Mutating an antibody against a Rieske family protein

The target is a Rieske family iron-sulfur cluster-binding protein from Vulgatibacter: MATNSTLVRLGTPDLAEGELRGYEPEGGRLVCLAKVDGAYLAVDDWCNHAGCLLSAGWIERREGRPMVVCPCHEIGFDLETGKNLVAPEICGDQQAFRVVEEGGILFAEIAEREER

The starting antibody Fv, with its heavy (HC) and light (LC) chains each numbered sequentially: VH: EVQLQESGPSLVKPSQTLSLTCSVTGDSVSSGIWSWIRKFPGNKLEYMGYIDTDGSTDYHPSLKSRISITRDTSKNQYYLQLNSVTTEDTATYYCASYQKGVWGAGTTVTVSS VL: DIVLTQSPATLSVTPGDSVSLSCRASQSVYIVLHWYQQKSHESPRLLIKYASDRISGIPSRFSGSGSGTDFTLSINSVETEDFGMYFCQQRFDEPQTFGGGTKLEIK

Structure prediction before any mutation:
């Protein structure tokens, strides 16, 4: 099966530890990029609950997991897996994106999402 | 460690504008979310609003017509402006880090003629 | 607006007693409920986030439980430094609101 993924250009990494940054590519998915423990993690920036941007929120830990917290309703998502760690009964998980590097440029790899 | 300190007048006349300053140390105002909360006589707490990292604001609906929260990143401060005050605005005013839950010591403002 | 009802309004205890403080929400806030302590002449201090997550530096005698509409803050073996006001806060729905508080006082 052919790969159904899109690369979103994130540029060169310049985030401080614990910083979030939103990316809005033309015609593409919104990406929330985070720097946690020296590594880049990325999730869909569009919060599944009410459409607030996760990149406007903050990062904290819950039971050892790095969690991005939506500023609107404080729903929190695991930055590694996208799992809703606060209220899974109200909305689904965020899609987590693989962060890849080519030639010193970071990209978020967005796989096609299966319908559930 | 983030620390917050409120400053401003302790007495304001009805119909005037209440202006308060929050001085932040240990964190950058430009990189956090910062709020104002007030405590009325009788220990009732009311959330007033916040200013986000991009400078956008969100206000309590009952205050939206007369509240303004602004910041000066070069001074590492943010501000509350509450227009057209009445005696019902008499309260202790707190600034706080929205995400960290750290509050200032508070400043009591009396609205009286 | 989501109303948070704290009970009892005042709780008089002897140091060493264990106590439970109640916060009930008028509609579900899931686990987006936080607890603060405010001692006389001090700023509020965050104790518990997300109903049960104790903040770093908060003594282990404090614990929180509950979800949905019914929440409890428990203090195991109250110490003299624990007397003061306790507030719950919901941040799930706008406008975010606080409970009316419980005063913990010496008997």
């Amino acid at each position: 099966m052919a790969t159904n993924s899109t690369l979103v250009r994130l540029g060169t990494p310049d985030l401080a530890e614990g910083e979030l940054r939103g990316y809005e590519p033309e015609g593409g998915r919104l990406v929330c990029l985070a720097k946690v423990d020296g590594a880049y993690l990325a999730v869909d920036d569009w919060c599944n609950h009410a459409g607030c941007l996760l990149s406007a929120g903050w990062i904290e830990r819950r039971e050892g997991r790095p969690m991005v917290v939506c500023p609107c309703h404080e729903i929190g998502f695991d930055l590694e897996t996208g799992k809703n760690l606060v209220a899974p009964e109200i909305c689904g998980d965020q899609q987590a994106f693989r962060v890849v590097e080519e030639g010193g440029i970071l990209f978020a790899e967005i796989a096609e999402r299966e319908e559930r | 460690e983030v620390q917050l300190q409120e400053s401003g007048p302790s007495l304001v006349k009805p119909s005037q504008t209440l202006s308060l300053t929050c001085s932040v140390t240990g964190d950058s105002v430009s990189s956090g979310i910062w709020s104002w909360i007030r405590k009325f006589p009788g220990n009732k707490l009311e959330y007033m609003g916040y200013i986000d990292t991009d400078g956008s604001t969100d206000y309590h609906p009952s205050l939206k017509s007369r509240i303004s929260i602004t910041r000066d990143t070069s001074k590492n401060q943010y501000y509350l402006q509450l227009n057209s005050v009445t005696t019902e605005d008499t309260a202790t005013y707190y600034c706080a880090s929205y995400q960290k839950g750290v509050w200032g010591a508070g400043t009591t403002v009396t609205v009286s003629s | 607006d989501i109303v948070l009802t704290q009970s009892p309004a005042t709780l008089s205890v002897t140091p060493g007693d264990s106590v439970s403080l109640s916060c009930r929400a008028s509609q579900s806030v899931y686990i987006v409920l936080h607890w603060y302590q405010q001692k006389s002449h001090e700023s509020p201090r965050l104790l518990i986030k997300y109903a049960s997550d104790r903040i770093s530096g908060i003594p282990s005698r404090f614990s929180g439980s509950g979800s949905g509409t019914d929440f409890t803050l428990s203090i195991n073996s109250v110490e003299t430094e624990d007397f003061g006001m306790y507030f719950c806060q919901q941040r799930f729905d706008e406008p975010q609101t606080f409970g009316g508080g419980t005063k913990l006082e010496i008997k």

Nothing here is measured in the lab: all structures and effects on binding are computed predictions.

Problem: HC Y98 rests against target W58. In the light chain's third loop, LC R91 forms a salt bridge with target E74, and LC F92 contacts target H49, H73 and I90. What does HC Y98→L + LC R91→E + LC F92→I do?

Solution: The design ranks far worse, and the model cannot place it reliably. A likely cause is that LC E91 puts a negative charge beside target E74, though two aromatic rings disappear as well.

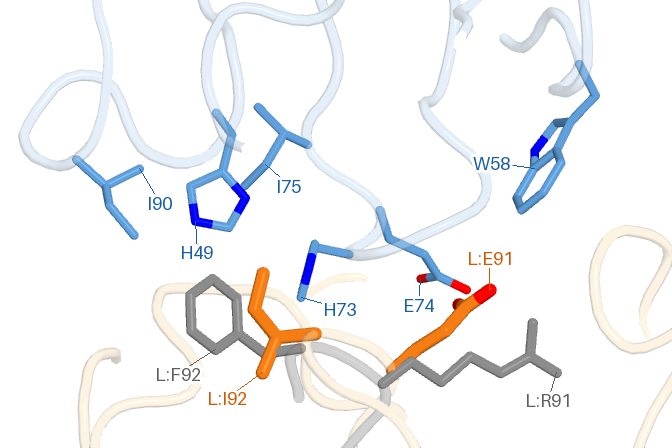
LC F92→I and LC R91→E, overlaid on the baseline pose near target H73 and E74, with old side chains gray, new ones orange and target residues blue. Here and below, any dashes link polar atoms that lie close in one sampled model; some don't hold up in repeat predictions, and the text doesn't count them.

Problem: LC Y30 lies against target A87, E89 and I90, LC I31 meets target V86, and LC D93 grazes target H73. How does LC Y30→W + LC I31→V + LC D93→E fare?

Solution: Predicted binding is weaker. The new residues keep the same partners, but LC F92 stops nestling against target H73. Even similar side chains may disturb the fit of these neighboring loops.

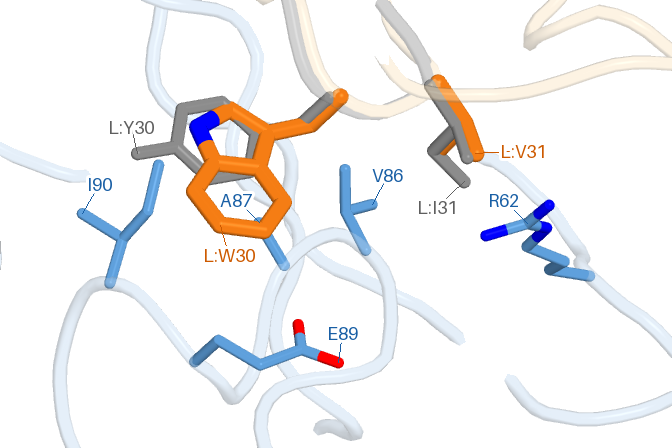
LC Y30→W and LC I31→V beside target V86, A87, E89 and I90.

Problem: HC I33 and HC Y98 both lean on target W58, while HC T53 has no stable partner. What comes of HC I33→L + HC T53→N + HC Y98→R?

Solution: The modelled interface improves, and this becomes the baseline. HC L33 and HC R98 still meet target W58, and the arginine adds a salt bridge to target E74 and a hydrogen bond to the target P71 backbone. HC N53 makes no lasting contact, and LC V32 slips off target E74. Arginine plausibly helps because it can lie along a ring while reaching an acid, but it is not tested alone.

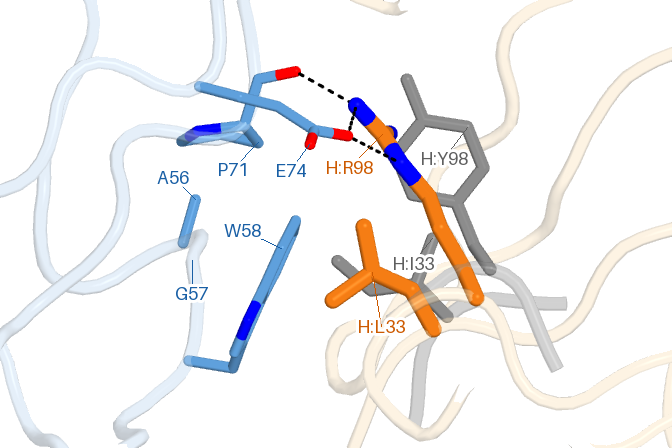
HC Y98→R and HC I33→L near target W58, P71 and E74.

Problem: LC D53, in the second loop, forms a salt bridge with target R62. Neither HC S31 nor LC I55 engages the target. How does HC S31→I + LC D53→E + LC I55→V compare?

Solution: It ranks better and takes over as the baseline. LC E53 keeps the bridge and hydrogen-bonds to the target E63 backbone, despite the nearby like charge. HC I31 brushes target A16 through E19, while LC V55 stays clear. LC K49 gains a hydrogen bond to the target R61 backbone, and LC Y50 trades its bond with the target E74 backbone for one with target E60. Glutamate's extra reach may help seat this region.

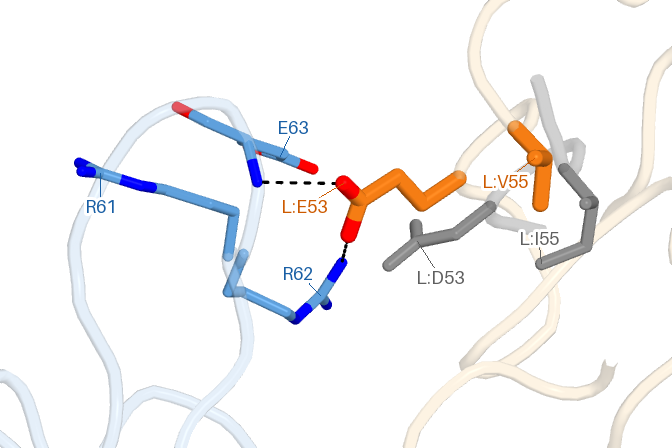
LC D53→E and LC I55→V near target R61, R62 and E63.

Problem: HC I31 skims target A16 through E19, LC Y30 covers target A87, E89 and I90, and LC I31 touches target V86. What happens with HC I31→G + LC Y30→G + LC I31→P?

Solution: Predicted affinity is much lower. HC G31 loses contact and LC G30 only grazes target I90, although LC P31 meets target V86 and A87. The recently gained bonds from LC K49 and LC Y50 vanish. Glycine leaves little surface to bury, and both glycine and proline may reshape the loops.

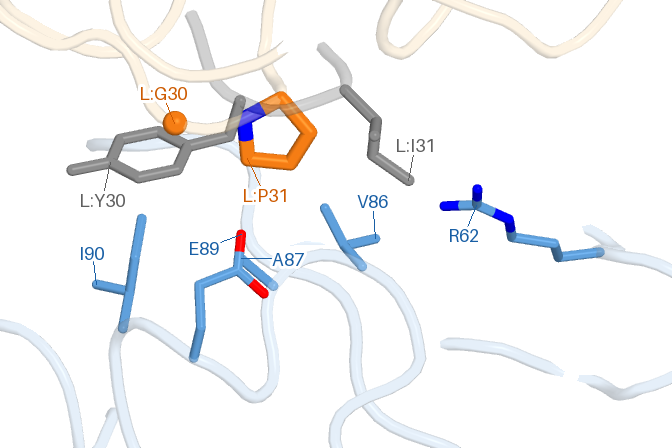
LC I31→P and LC Y30→G beside target V86, A87, E89 and I90.

Problem: LC Y50 hydrogen-bonds to target E60 and sits among target R62, M67 and V86. LC Y30 covers target A87, E89 and I90, and LC R91 pairs with target E74. What follows from LC Y30→K + LC Y50→W + LC R91→V?

Solution: The ranking falls sharply, with no trustworthy binding arrangement. Valine cannot form the salt bridge, tryptophan lacks tyrosine's hydroxyl, and lysine offers no flat ring. Any of these could contribute.

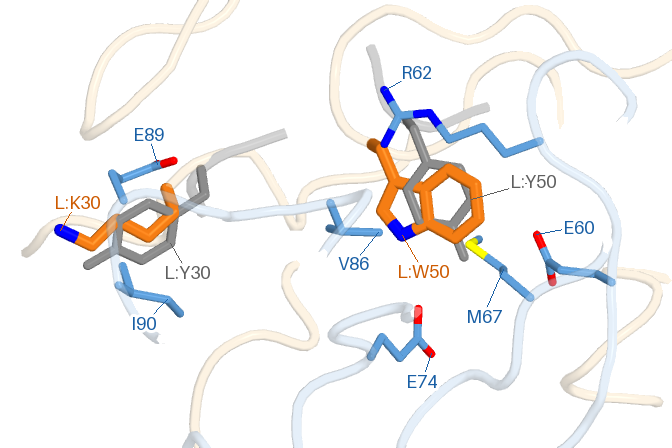
LC Y50→W and LC Y30→K, with target E60, R62, M67, V86 and I90.

Problem: LC V32 contacts target E74, which LC H34 only skims. LC K49, a framework residue, bridges to target E60 and bonds to the target R61 backbone. Where does LC V32→N + LC H34→R + LC K49→Q lead?

Solution: The modelled interface deteriorates badly. LC N32 bonds to the target E74 backbone, but LC R34 finds no partner and LC Q49 merely grazes target R61. LC R91 picks up target E60, LC E94 comes close to the like-charged target E74, and HC R98 and HC Q99 leave target W58. This suggests a shifted pose, perhaps from losing the lysine's anchoring charge.

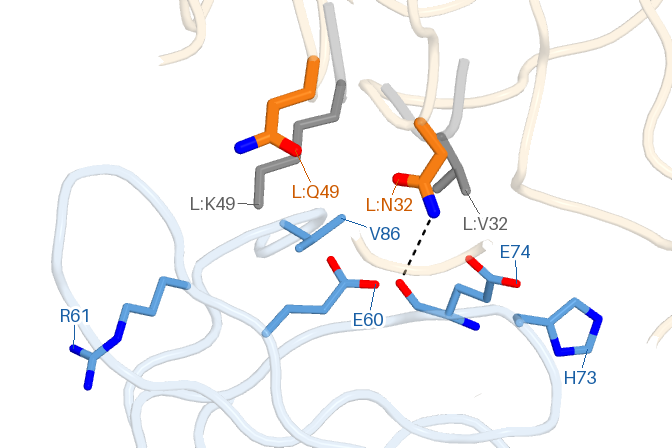
LC V32→N and LC K49→Q near target E60, R61 and E74.

Problem: LC E53 and LC R91 form salt bridges with target R62 and E74, respectively, and LC F92 lies against target H73 and I90. What is the effect of LC E53→N + LC R91→N + LC F92→T?

Solution: This design ranks worse. The asparagines hydrogen-bond to those same partners, while LC T92 makes only glancing contacts and HC R98 comes off target W58. Neutral hydrogen bonds seem a poor exchange for charge pairs here, though the missing ring may matter too.

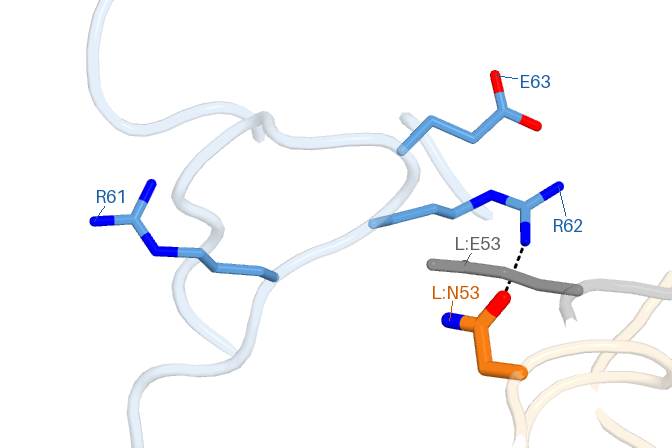
LC E53→N beside target R61, R62 and E63.

Problem: HC L33 touches target G57 and W58. LC D93 brushes target H73, and LC E94 has no steady partner. What about HC L33→I + LC D93→N + LC E94→M?

Solution: Predicted binding is stronger, making this the baseline. The restored HC I33 meets target W58 and P71, while the LC positions gain no contacts. In the heavy chain's second loop, HC N53 now hydrogen-bonds to the backbone of target L20 and A56, and HC D54 settles against target A56. Isoleucine may seat that loop better, and shedding two negative charges may suit this acidic surface.

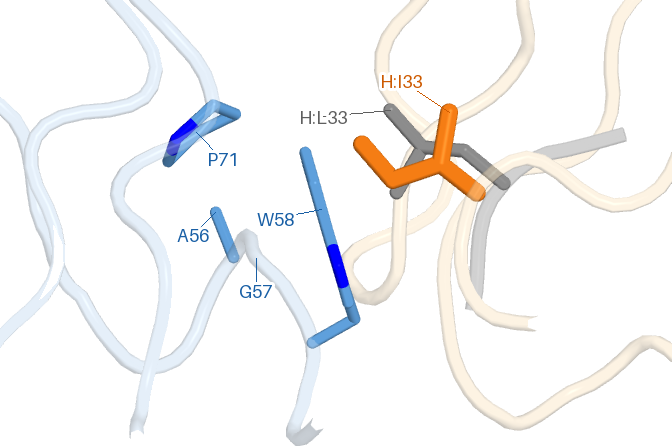
HC L33→I near target A56, G57, W58 and P71.

Problem: HC V29, HC S56 and LC P95 all lack stable target contacts. How does HC V29→I + HC S56→R + LC P95→F turn out?

Solution: Predicted affinity is lower. None of the new residues engages the target. LC M94 reaches target C72, but HC N53 loses its bonds to the backbone of target L20, S55 and A56. The effect is presumably indirect, through loop shape or chain pairing.

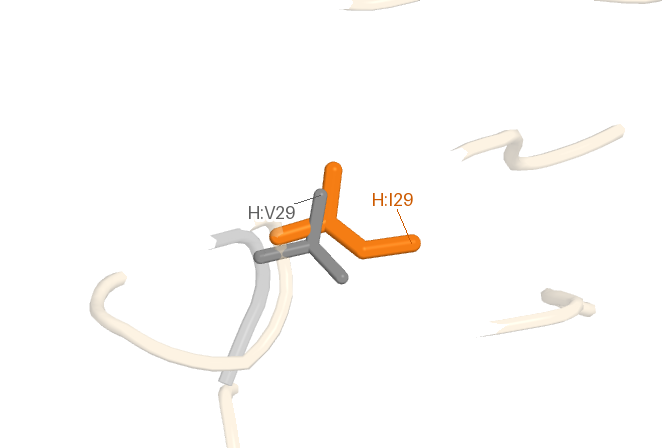
HC V29→I, with no target residue close enough to show.

Problem: HC I31 now rests on target E19, HC R98 spans target W58 and E74, and LC E53 holds target R62 and E63. What happens on restoring the starting residues with HC I31→S + HC R98→Y + LC E53→D?

Solution: The result ranks far worse. HC S31 loses contact, HC Y98 offers target E74 a hydrogen bond in place of a salt bridge, and LC D53 keeps target R62 but misses the target E63 backbone. The HC N53 bonds also go. The three replaced residues appear valuable as a group, although their shares cannot be separated.

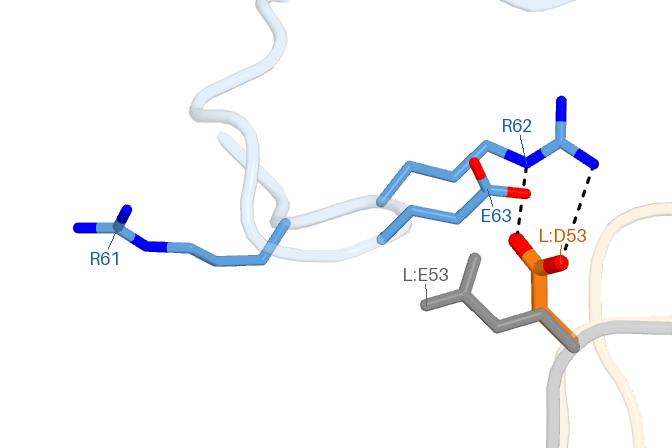
LC E53→D beside target R61, R62 and E63.

Problem: HC D54 sits against target A56, while HC S56 and LC P95 have no regular partners. What does HC D54→K + HC S56→R + LC P95→F bring?

Solution: The modelled interface deteriorates. HC K54 loses target A56, HC R56 just brushes it, and LC F95 stays out of contact. HC I31 leaves target E19, and HC N53 loses its bonds to target L20 and A56. Added positive charge apparently offers little without an acid to pair with.

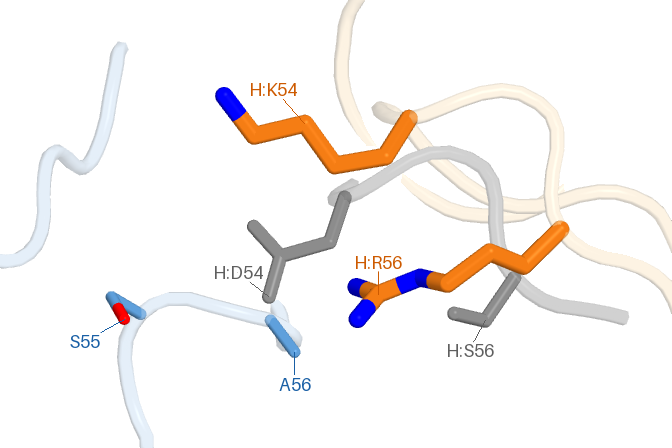
HC D54→K and HC S56→R near target S55 and A56.

Problem: Like HC S56 and LC P95, HC S30 makes no lasting contact. How does HC S30→T + HC S56→R + LC P95→F rank?

Solution: It falls below the baseline. Of the new residues, only HC R56 even grazes the target, at A56, and HC N53 again lets go of target L20 and A56. The recurring HC S56→R + LC P95→F pair is the likely culprit, but which member is responsible remains unknown.

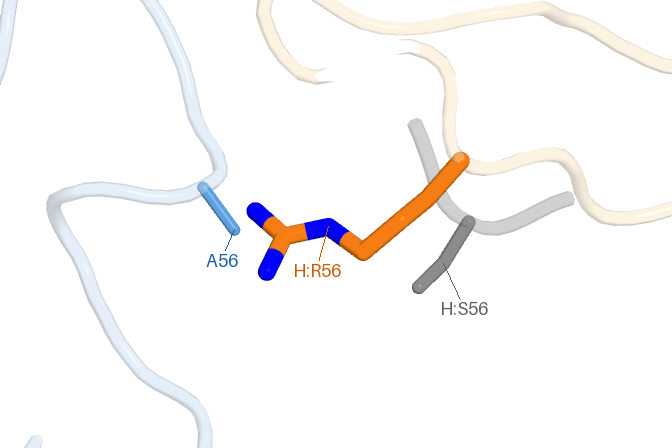
HC S56→R beside target A56.

Problem: HC G32 lightly touches target G57 and W58, HC D52 skims target A56, and LC F92 lies against target H73 and I90. What results from HC G32→M + HC D52→Y + LC F92→R?

Solution: Predicted binding is far weaker, and the model settles on no convincing complex. The larger HC side chains may crowd the target, while LC R92 brings charge to a spot that a hydrophobic ring filled.

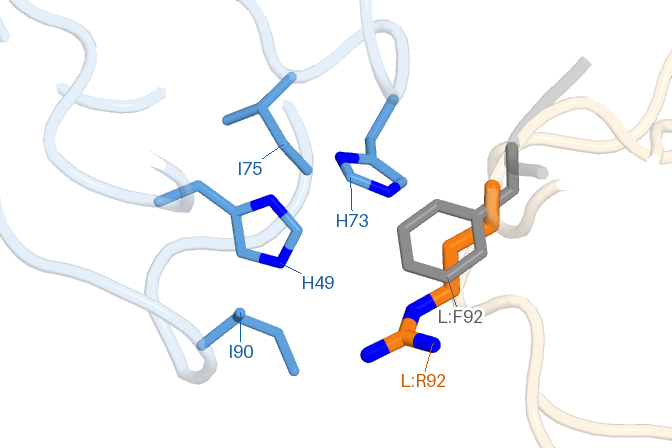
LC F92→R near target H49, H73, I75 and I90.

Problem: HC Y50 grazes target P71, HC N53 bonds to the backbone of target L20, S55 and A56, and LC I31 meets target V86. What is the outcome of HC Y50→L + HC N53→Y + LC I31→W?

Solution: The design ranks far worse, with its placement left uncertain. Tyrosine probably cannot reproduce the compact hydrogen bonding of HC N53, and tryptophan may be too bulky beside target V86.

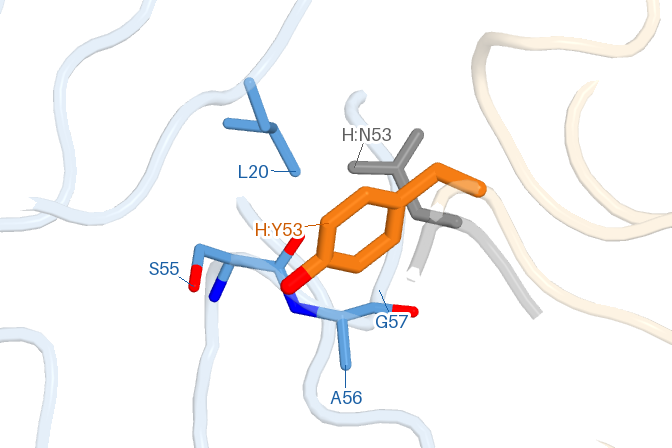
HC N53→Y, overlaid on the baseline pose near target L20, S55, A56 and G57.

Problem: HC I31 touches target E19, LC I31 touches target V86, and LC E53 engages target R62 and E63. What changes with HC I31→V + LC I31→Y + LC E53→D?

Solution: Predicted affinity drops steeply. LC Y31 keeps target V86, but HC V31 loses target E19, LC D53 no longer bonds to target E63, and the HC N53 bonds disappear. Shortening two side chains by one carbon each may cost needed reach, though the added ring could also shift the fit.

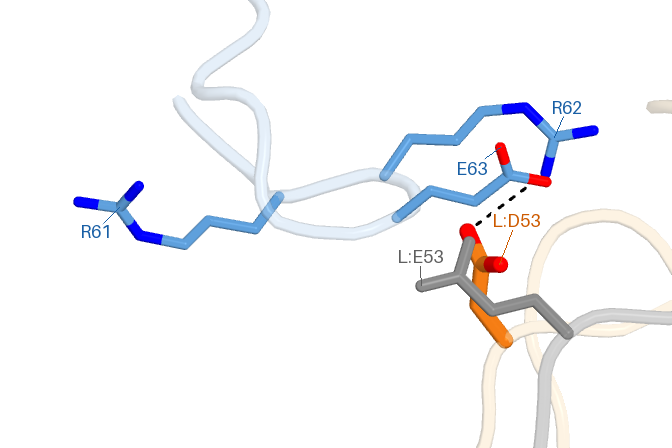
LC E53→D near target R61, R62 and E63.

Problem: LC Y30 and LC F92 share target I90, also reaching target A87 and E89, and target H73, respectively. LC R91 bridges to target E74. How does LC Y30→L + LC R91→L + LC F92→Y do?

Solution: The modelled interface is much poorer. LC L30 retains only target I90, LC Y92 only target H73, and LC L91 touches target E74 without balancing its charge. HC N53 also loses its bonds to target L20 and A56. Reduced coverage and the missing salt bridge probably both contribute.

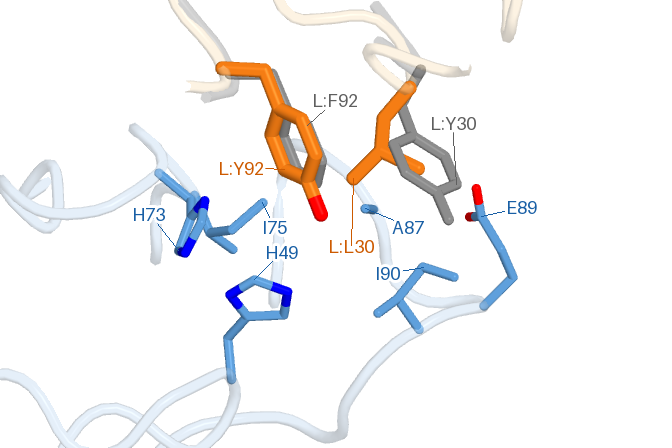
LC F92→Y and LC Y30→L near target H73, A87, E89 and I90.

The best design overall is the ninth, carrying HC S31→I + HC T53→N + HC Y98→R + LC D53→E + LC I55→V + LC D93→N + LC E94→M. It ranks far better than the start, with moderate confidence in its predicted interface.

Its sequence is: VH: EVQLQESGPSLVKPSQTLSLTCSVTGDSVSIGIWSWIRKFPGNKLEYMGYIDNDGSTDYHPSLKSRISITRDTSKNQYYLQLNSVTTEDTATYYCASRQKGVWGAGTTVTVSS VL: DIVLTQSPATLSVTPGDSVSLSCRASQSVYIVLHWYQQKSHESPRLLIKYASERVSGIPSRFSGSGSGTDFTLSINSVETEDFGMYFCQQRFNMPQTFGGGTKLEIK

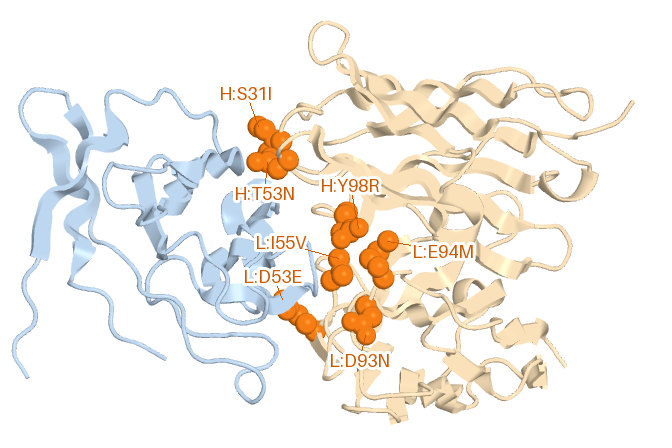
The final complex, with the target pale blue, the binder pale orange and side chains that differ from the start as orange spheres.

Because the mutations come in groups, the lessons about single positions are inferences. The predictions favor matched charges: arginines at HC 98 and LC 91 for target E74, lysine at LC 49 for target E60, and glutamate at LC 53 for target R62 and the E63 backbone. They favor tyrosine at LC 30 and phenylalanine at LC 92 around target I90, and tyrosine at LC 50 across target E60, R62, M67 and V86. Isoleucines suit HC 31 against target E19, HC 33 against target W58 and P71, and LC 31 against target V86, while asparagine at HC 53 supplies hydrogen bonds to the target backbone.

The predictions argue against removing those charges, stripping the rings, adding bulk near target A56 and G57, and combining HC S56→R with LC P95→F, which appears to unsettle contacts that neither residue makes itself.